# Variants of a minibinder against a Chloroflexota single-stranded DNA-binding protein

The target was a single-stranded DNA-binding protein from Chloroflexota, possibly one domain of it.

Target sequence: MNPIKGTVNSVELIGWLRDEPEERFATNGMAIASFSVATKRRTIQQEDGTWMYETEWTDVEAHDKLAETVTMNLKKGSRVRVSGSLLTNTWQDRNGLKHKTTVVRVEDVMFLDIKMSMDDAVMAEASD

Starting binder sequence: QIDLDIASVKELRPYPGSPIETSYRIRTRSGETVYAIIERGSDTASLFRRVGDGPREVAETIPAEEFRRLIAAQ

Structure prediction before any mutation:
């Protein structure tokens, strides 16, 4: 089946987990793992030529078997490569208020963290 | 009475917007992962097990009181 013409929805991130993945289970039998990936984004070049950086936190959601793999293998500070697509969830709470959240739906995760470097550990603590 | 050889139990946070009051991840001593759901207002717990390569399906439904006693004994 030729799915979609003239559209691209693709995200690739390399970074570190902010916290341990949060595990949830849906009534349709699907395991869900949620986590945030920290990446660094260059923002402003200072007068002395150096750059300022900001941490970008991107929410990521893995489903089913991938969620179970994420939950078993990833923890705070784990380094990963995530590829997937943007997914916007909408839902209505018990008070009728509508919520809209956008996450990266994971299609592939590569575990990159054989050992976390001292610089990465310092950056993770500084982001508190 | 259900025979669930429990090695560990973890209570999970409710999925936003779902009818779930509480849910649990259960690891069995054989290495199987089972999920249990108690929906808001329900007096039963539904136990989900994996069948094949797809999402887990309800394998058993037991009284919530019985389920709570089972996990409290852990």

All structures and outcomes described here were computed, and none was measured.

## 1. Tyr15→Ile + Phe48→Tyr

In essence, Tyr15→Ile + Phe48→Tyr pushed predicted binding sharply downward. In the starting binder, loop residue Tyr15 lay against target Arg24 and Ile32, and strand residue Phe48 against target Phe25 and Gly29. The variant had no reliable docking, leaving no new contacts to explain the loss.

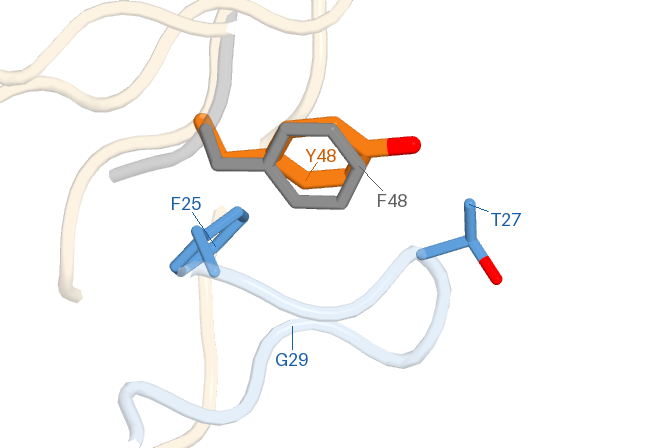
Phe48→Tyr overlaid on the parent pose beside target Phe25, Thr27 and Gly29 (old side chain gray, new orange, target residues blue). Dashes in these pictures mark polar contacts in a single prediction; the text goes by what most predictions agree on, which may be fewer bonds.

## 2. Phe48→Met + Asp53→Gly

According to the structural model, Phe48→Met + Asp53→Gly decreased binding. The binder's Met48 still met target Phe25 but no longer reached Gly29. In a binder loop, Gly53 replaced a salt bridge to target Lys65 with a backbone hydrogen bond. Losing either the flat ring or the charge pair could have been responsible.

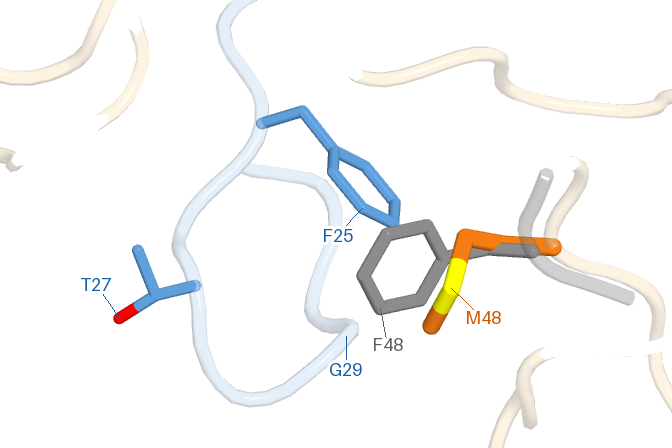
Phe48→Met with target Phe25, Thr27 and Gly29.

## 3. Arg13→Lys + Phe48→Tyr

The Arg13→Lys + Phe48→Tyr variant was kept as the new parent sequence, with stronger predicted binding. The binder's Tyr48 retained target Phe25 and Gly29 and added packing against Thr27 and a hydrogen bond to its backbone. Loop residue Lys13 stayed against target Glu22 without the former salt bridge, and binder Pro16 lost target Arg24. The added hydroxyl was a plausible source of the gain, although Tyr48 had not sufficed in variant 1.

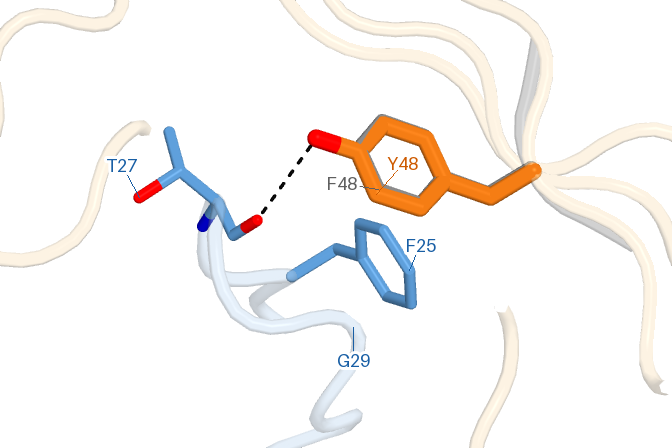
Phe48→Tyr with target Phe25, Thr27 and Gly29.

## 4. Lys13→Arg + Tyr35→Phe

Overall, Lys13→Arg + Tyr35→Phe drove modelled binding far down. The binder's Tyr35, on a strand, had hydrogen-bonded to target Glu23 and rested against Phe25; the variant could not be placed with confidence. Because the starting binder had accommodated Arg13, suspicion fell on the missing hydroxyl at position 35.

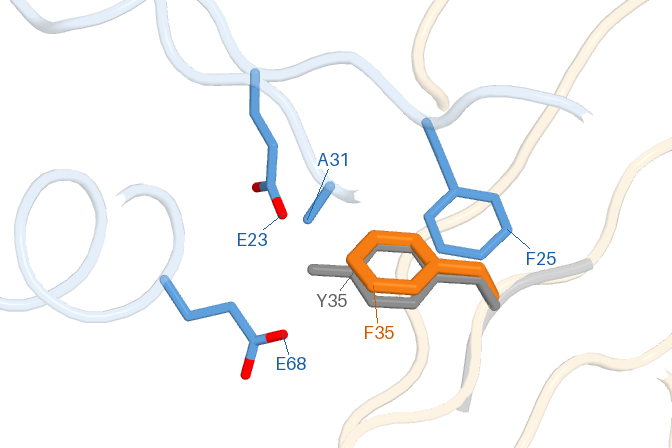
Tyr35→Phe overlaid on the parent pose near target Glu23, Phe25, Ala31 and Glu68.

## 5. Pro14→Glu + Asp53→His

The model indicated that Pro14→Glu + Asp53→His weakened binding. Binder loop residue Pro14 had grazed target Arg24, whereas Glu14 made no lasting contact, and binder Tyr15 lost target Ile32. His53, like the parent's Asp53, only brushed target Lys65. Removing the rigid proline may have loosened its loop.

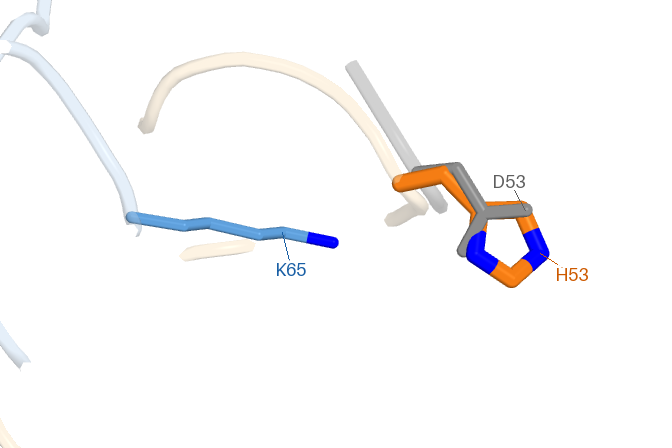
Asp53→His beside target Lys65.

## 6. Arg25→Leu + Glu39→Tyr

The Arg25→Leu + Glu39→Tyr variant was dropped, with much weaker predicted binding. Both positions lay on binder strands: Arg25 had packed against target Glu23 and formed a salt bridge with it, while Glu39 scarcely reached target Thr27. No dependable complex emerged, possibly because leucine could not pair with the carboxylate.

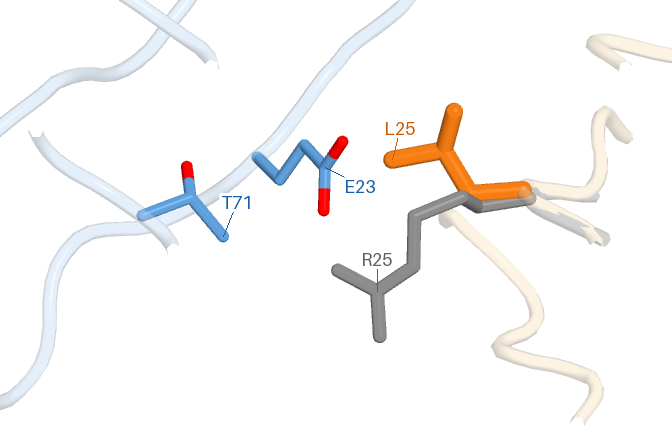
Arg25→Leu overlaid on the parent pose near target Glu23 and Thr71.

## 7. Arg25→His + Glu39→Leu

Arg25→His + Glu39→Leu sent expected binding steeply downward. The binding mode was again unresolved. Histidine, shorter than arginine and mostly neutral, was probably a poor partner for target Glu23, though a contribution from the binder's Leu39 could not be excluded.

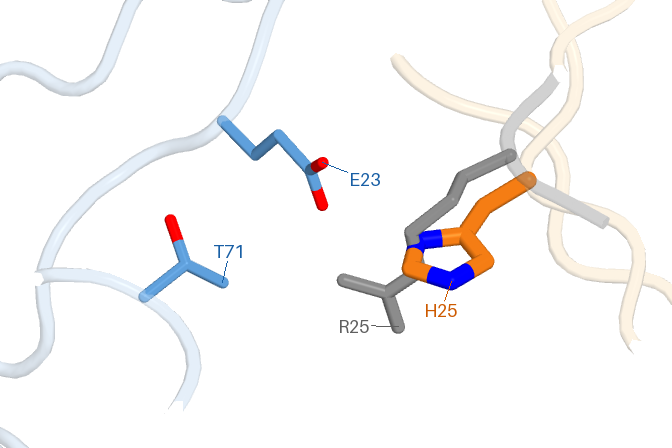
Arg25→His with target Glu23 and Thr71.

## 8. Arg50→Gln + Asp53→Asn

In the structural model, Arg50→Gln + Asp53→Asn reduced binding. Binder loop residue Arg50 had formed salt bridges with target Asp64 and Glu68 while lying against Lys65, despite their like charges. Gln50 merely skimmed Lys65, and Asn53 had no steady partner. The forfeited salt bridges offered the likeliest explanation.

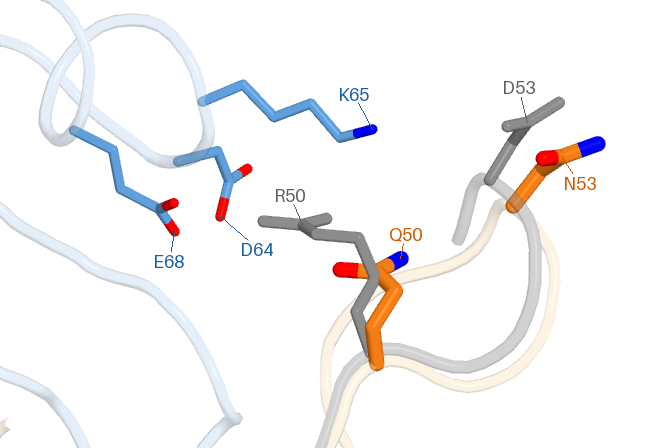
Arg50→Gln + Asp53→Asn with target Asp64, Lys65 and Glu68.

## 9. Leu12→Ile + Glu39→Asp

The Leu12→Ile + Glu39→Asp variant was discarded, being predicted to bind far more weakly. Binder loop residue Leu12 had nestled against target Glu23 and Arg24, and Glu39 had been marginal. Isoleucine's branching near the backbone may have spoiled that fit, but without a credible docking the cause remained open.

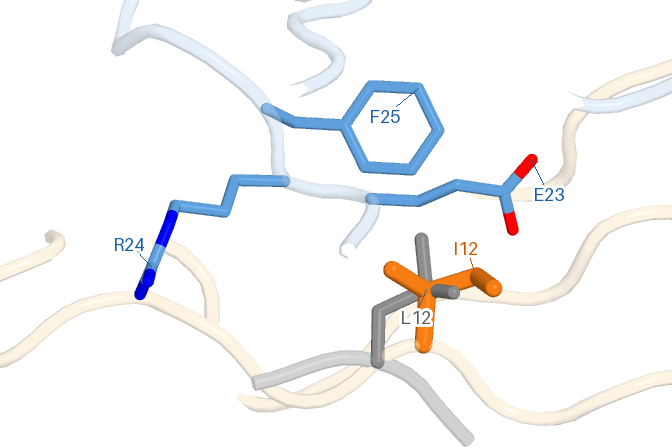
Leu12→Ile with target Glu23, Arg24 and Phe25.

## 10. Tyr15→Thr + Asp53→Leu

On balance, Tyr15→Thr + Asp53→Leu left predicted binding about where it was, and the parent sequence was retained. The binder's Thr15 exchanged packing against target Arg24 and Ile32 for a hydrogen bond to the Phe25 backbone, perhaps an even trade. Leu53 remained on the fringe of target Lys65.

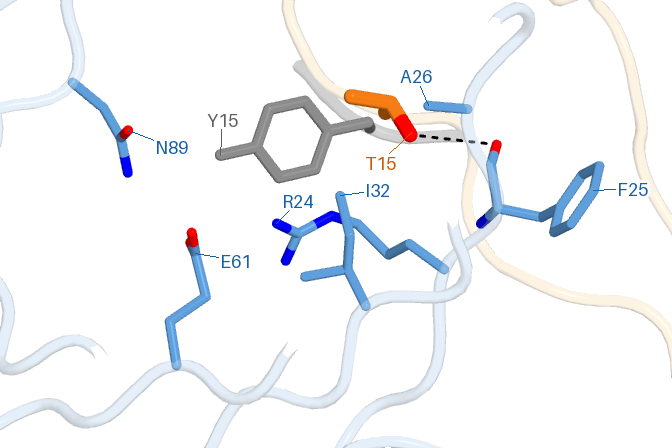
Tyr15→Thr among target Arg24, Phe25, Ala26, Ile32, Glu61 and Asn89.

## 11. Leu12→Asn + Arg27→Gln

By the model's account, Leu12→Asn + Arg27→Gln greatly decreased binding. No trustworthy pose was obtained. Binder strand residue Arg27 had hardly touched target Met72, so the likelier cause was polar asparagine replacing leucine against target Glu23 and Arg24.

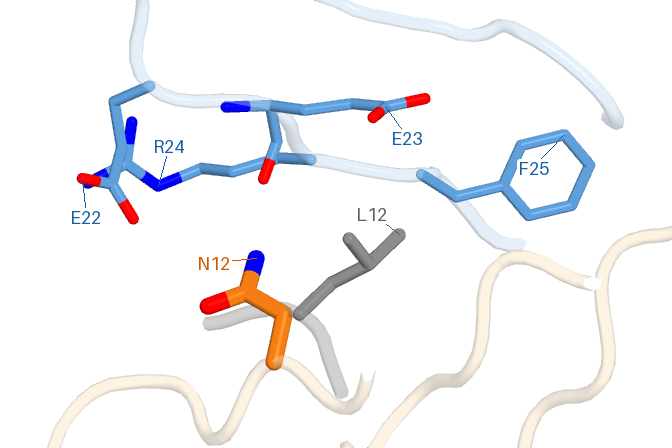
Leu12→Asn overlaid on the parent pose beside target Glu22, Glu23, Arg24 and Phe25.

## 12. Leu12→Asn + Tyr35→Trp

The Leu12→Asn + Tyr35→Trp variant was set aside, with far poorer expected binding. Its placement was uncertain, and both changes affected binder residues that had contacted target Glu23. Tryptophan was bulkier and lacked the hydroxyl, but Asn12 had already accompanied a large loss, so the effects were inseparable.

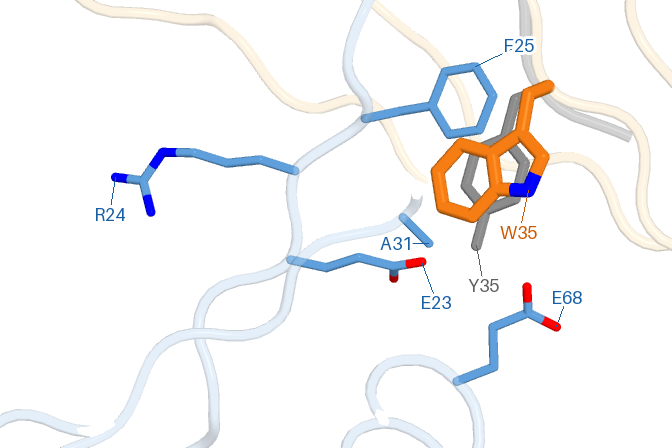
Tyr35→Trp overlaid on the parent pose near target Glu23, Arg24, Phe25, Ala31 and Glu68.

## 13. Tyr35→Val + Arg56→Tyr

Together, Tyr35→Val + Arg56→Tyr pushed computed binding far lower. Binder loop residue Arg56 had lain against target Phe25 and formed a salt bridge with Glu68. Tyrosine removed that charge, while Val35 offered neither a ring for Phe25 nor a donor for target Glu23. Either could have accounted for the absence of a convincing complex.

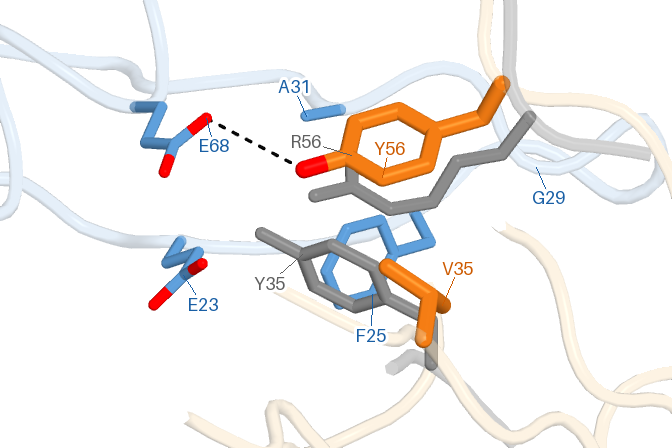
Tyr35→Val + Arg56→Tyr with target Glu23, Phe25, Gly29, Ala31 and Glu68.

## 14. Tyr35→Ile + Arg50→Gln

According to the model, Tyr35→Ile + Arg50→Gln severely reduced binding. The variant found no well-defined pose. The binder's Gln50 had accompanied a smaller loss in variant 8, which implicated Ile35, another side chain unable to hydrogen-bond to target Glu23.

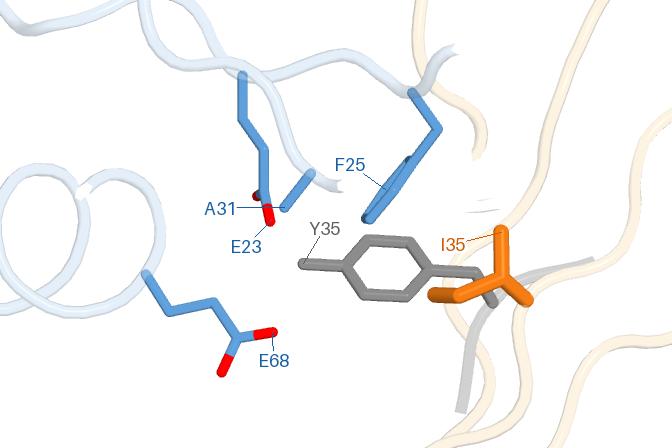
Tyr35→Ile with target Glu23, Phe25, Ala31 and Glu68.

## 15. Thr22→Arg + Arg56→Tyr

The Thr22→Arg + Arg56→Tyr variant became the parent sequence, with improved predicted binding. The binder's Tyr56 packed against target Phe25, Gly29 and Glu68, replacing the Glu68 salt bridge with a hydrogen bond, although binder Arg50 lost its bridge to target Asp64. Binder strand position 22 made no persistent contact before or after. The ring's broader packing thus probably explained the gain, pointing to Val35 as the liability in variant 13.

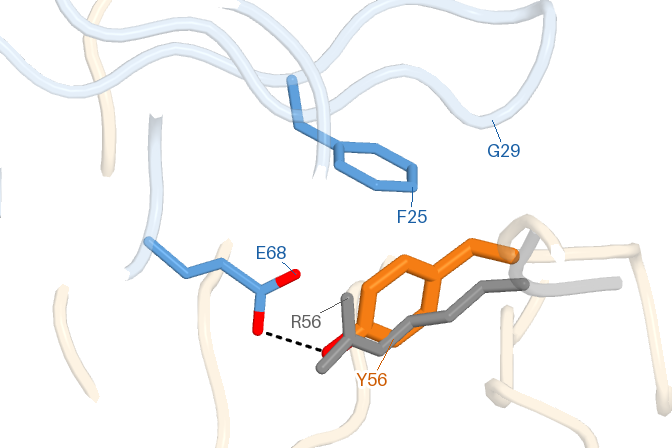
Arg56→Tyr with target Phe25, Gly29 and Glu68.

## 16. Lys10→Pro + Tyr35→Glu

Lys10→Pro + Tyr35→Glu moved predicted binding sharply downward. The binder's Lys10 had only lightly touched target Glu20 and Glu23, and the variant gave no reliable complex. Proline may have distorted that binder strand, and Glu35 would have put a negative charge beside target Glu23.

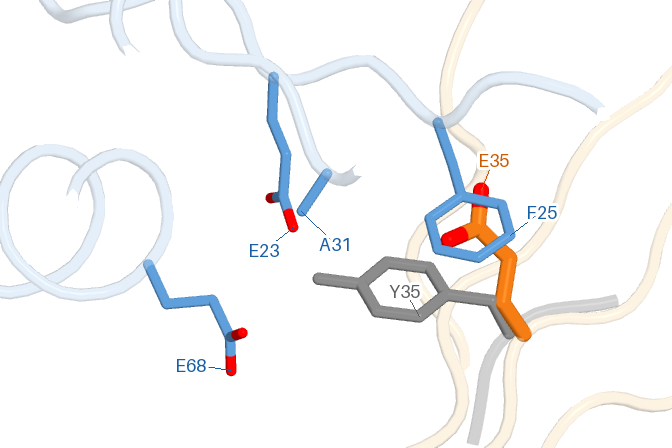
Tyr35→Glu overlaid on the parent pose near target Glu23, Phe25, Ala31 and Glu68.

## 17. Tyr15→Ile + Glu39→Leu

The structural model showed Tyr15→Ile + Glu39→Leu increasing binding, and both changes were kept. The binder's Ile15 retained target Arg24 and Ile32 and added Ala26, while Pro14 gained a backbone hydrogen bond to Arg24. Leu39 only grazed target Thr27, against which Glu39 had packed in this parent. A compact hydrophobic side chain may have seated the loop more closely, but the contacts did not explain why Ile15 with Tyr48 had fared so poorly in variant 1.

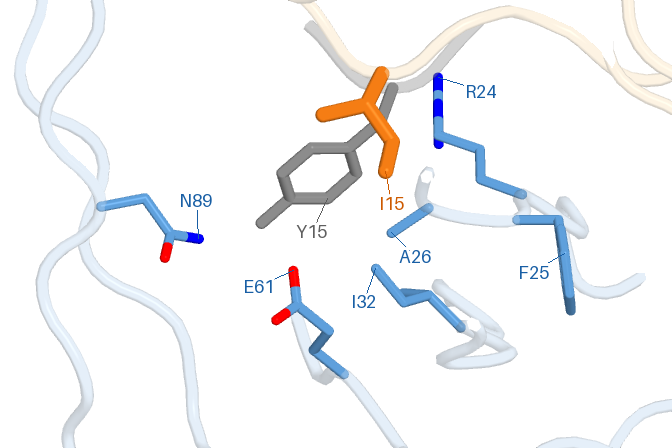
Tyr15→Ile among target Arg24, Phe25, Ala26, Ile32, Glu61 and Asn89.

## Final design and requirements of the target

Variant 17 was the best overall, with a confidently modelled interface and far stronger predicted binding than the starting binder. It carried Arg13→Lys + Tyr15→Ile + Thr22→Arg + Glu39→Leu + Phe48→Tyr + Arg56→Tyr.

Final binder sequence: QIDLDIASVKELKPIPGSPIERSYRIRTRSGETVYAIILRGSDTASLYRRVGDGPYEVAETIPAEEFRRLIAAQ

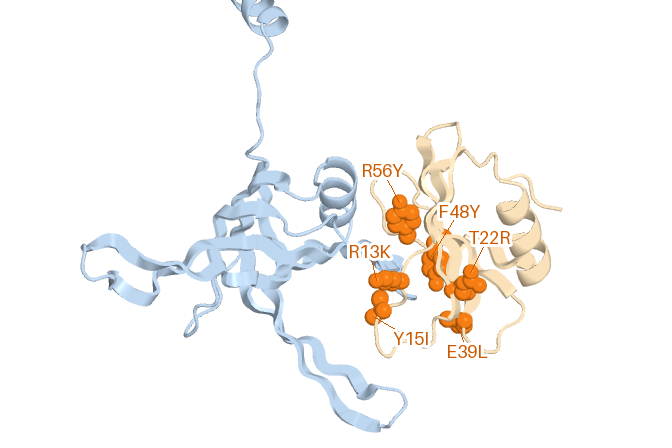
The final complex, with the target pale blue, the binder pale orange and side chains differing from the start as orange spheres.

The predictions favored surrounding target Phe25 with binder Ile37 and three tyrosines that also made hydrogen bonds: Tyr35 to target Glu23, Tyr48 to the Thr27 backbone and Tyr56 to Glu68. They favored positive binder side chains opposite target acids, with Arg25 at Glu23 and Arg50 at Glu68, as well as hydrophobic Leu12 against Glu23 and Arg24. In the final context, binder Ile15 suited the patch formed by target Arg24, Ala26 and Ile32, with Pro14 retained beside it.

The predictions argued most strongly against replacing binder Tyr35, Arg25 or Leu12, even conservatively, and less strongly against giving up the ring at 48, the charge at 50 or Pro14. Because changes always came in pairs, these preferences remained inferences, and a change's effect could depend on the surrounding sequence.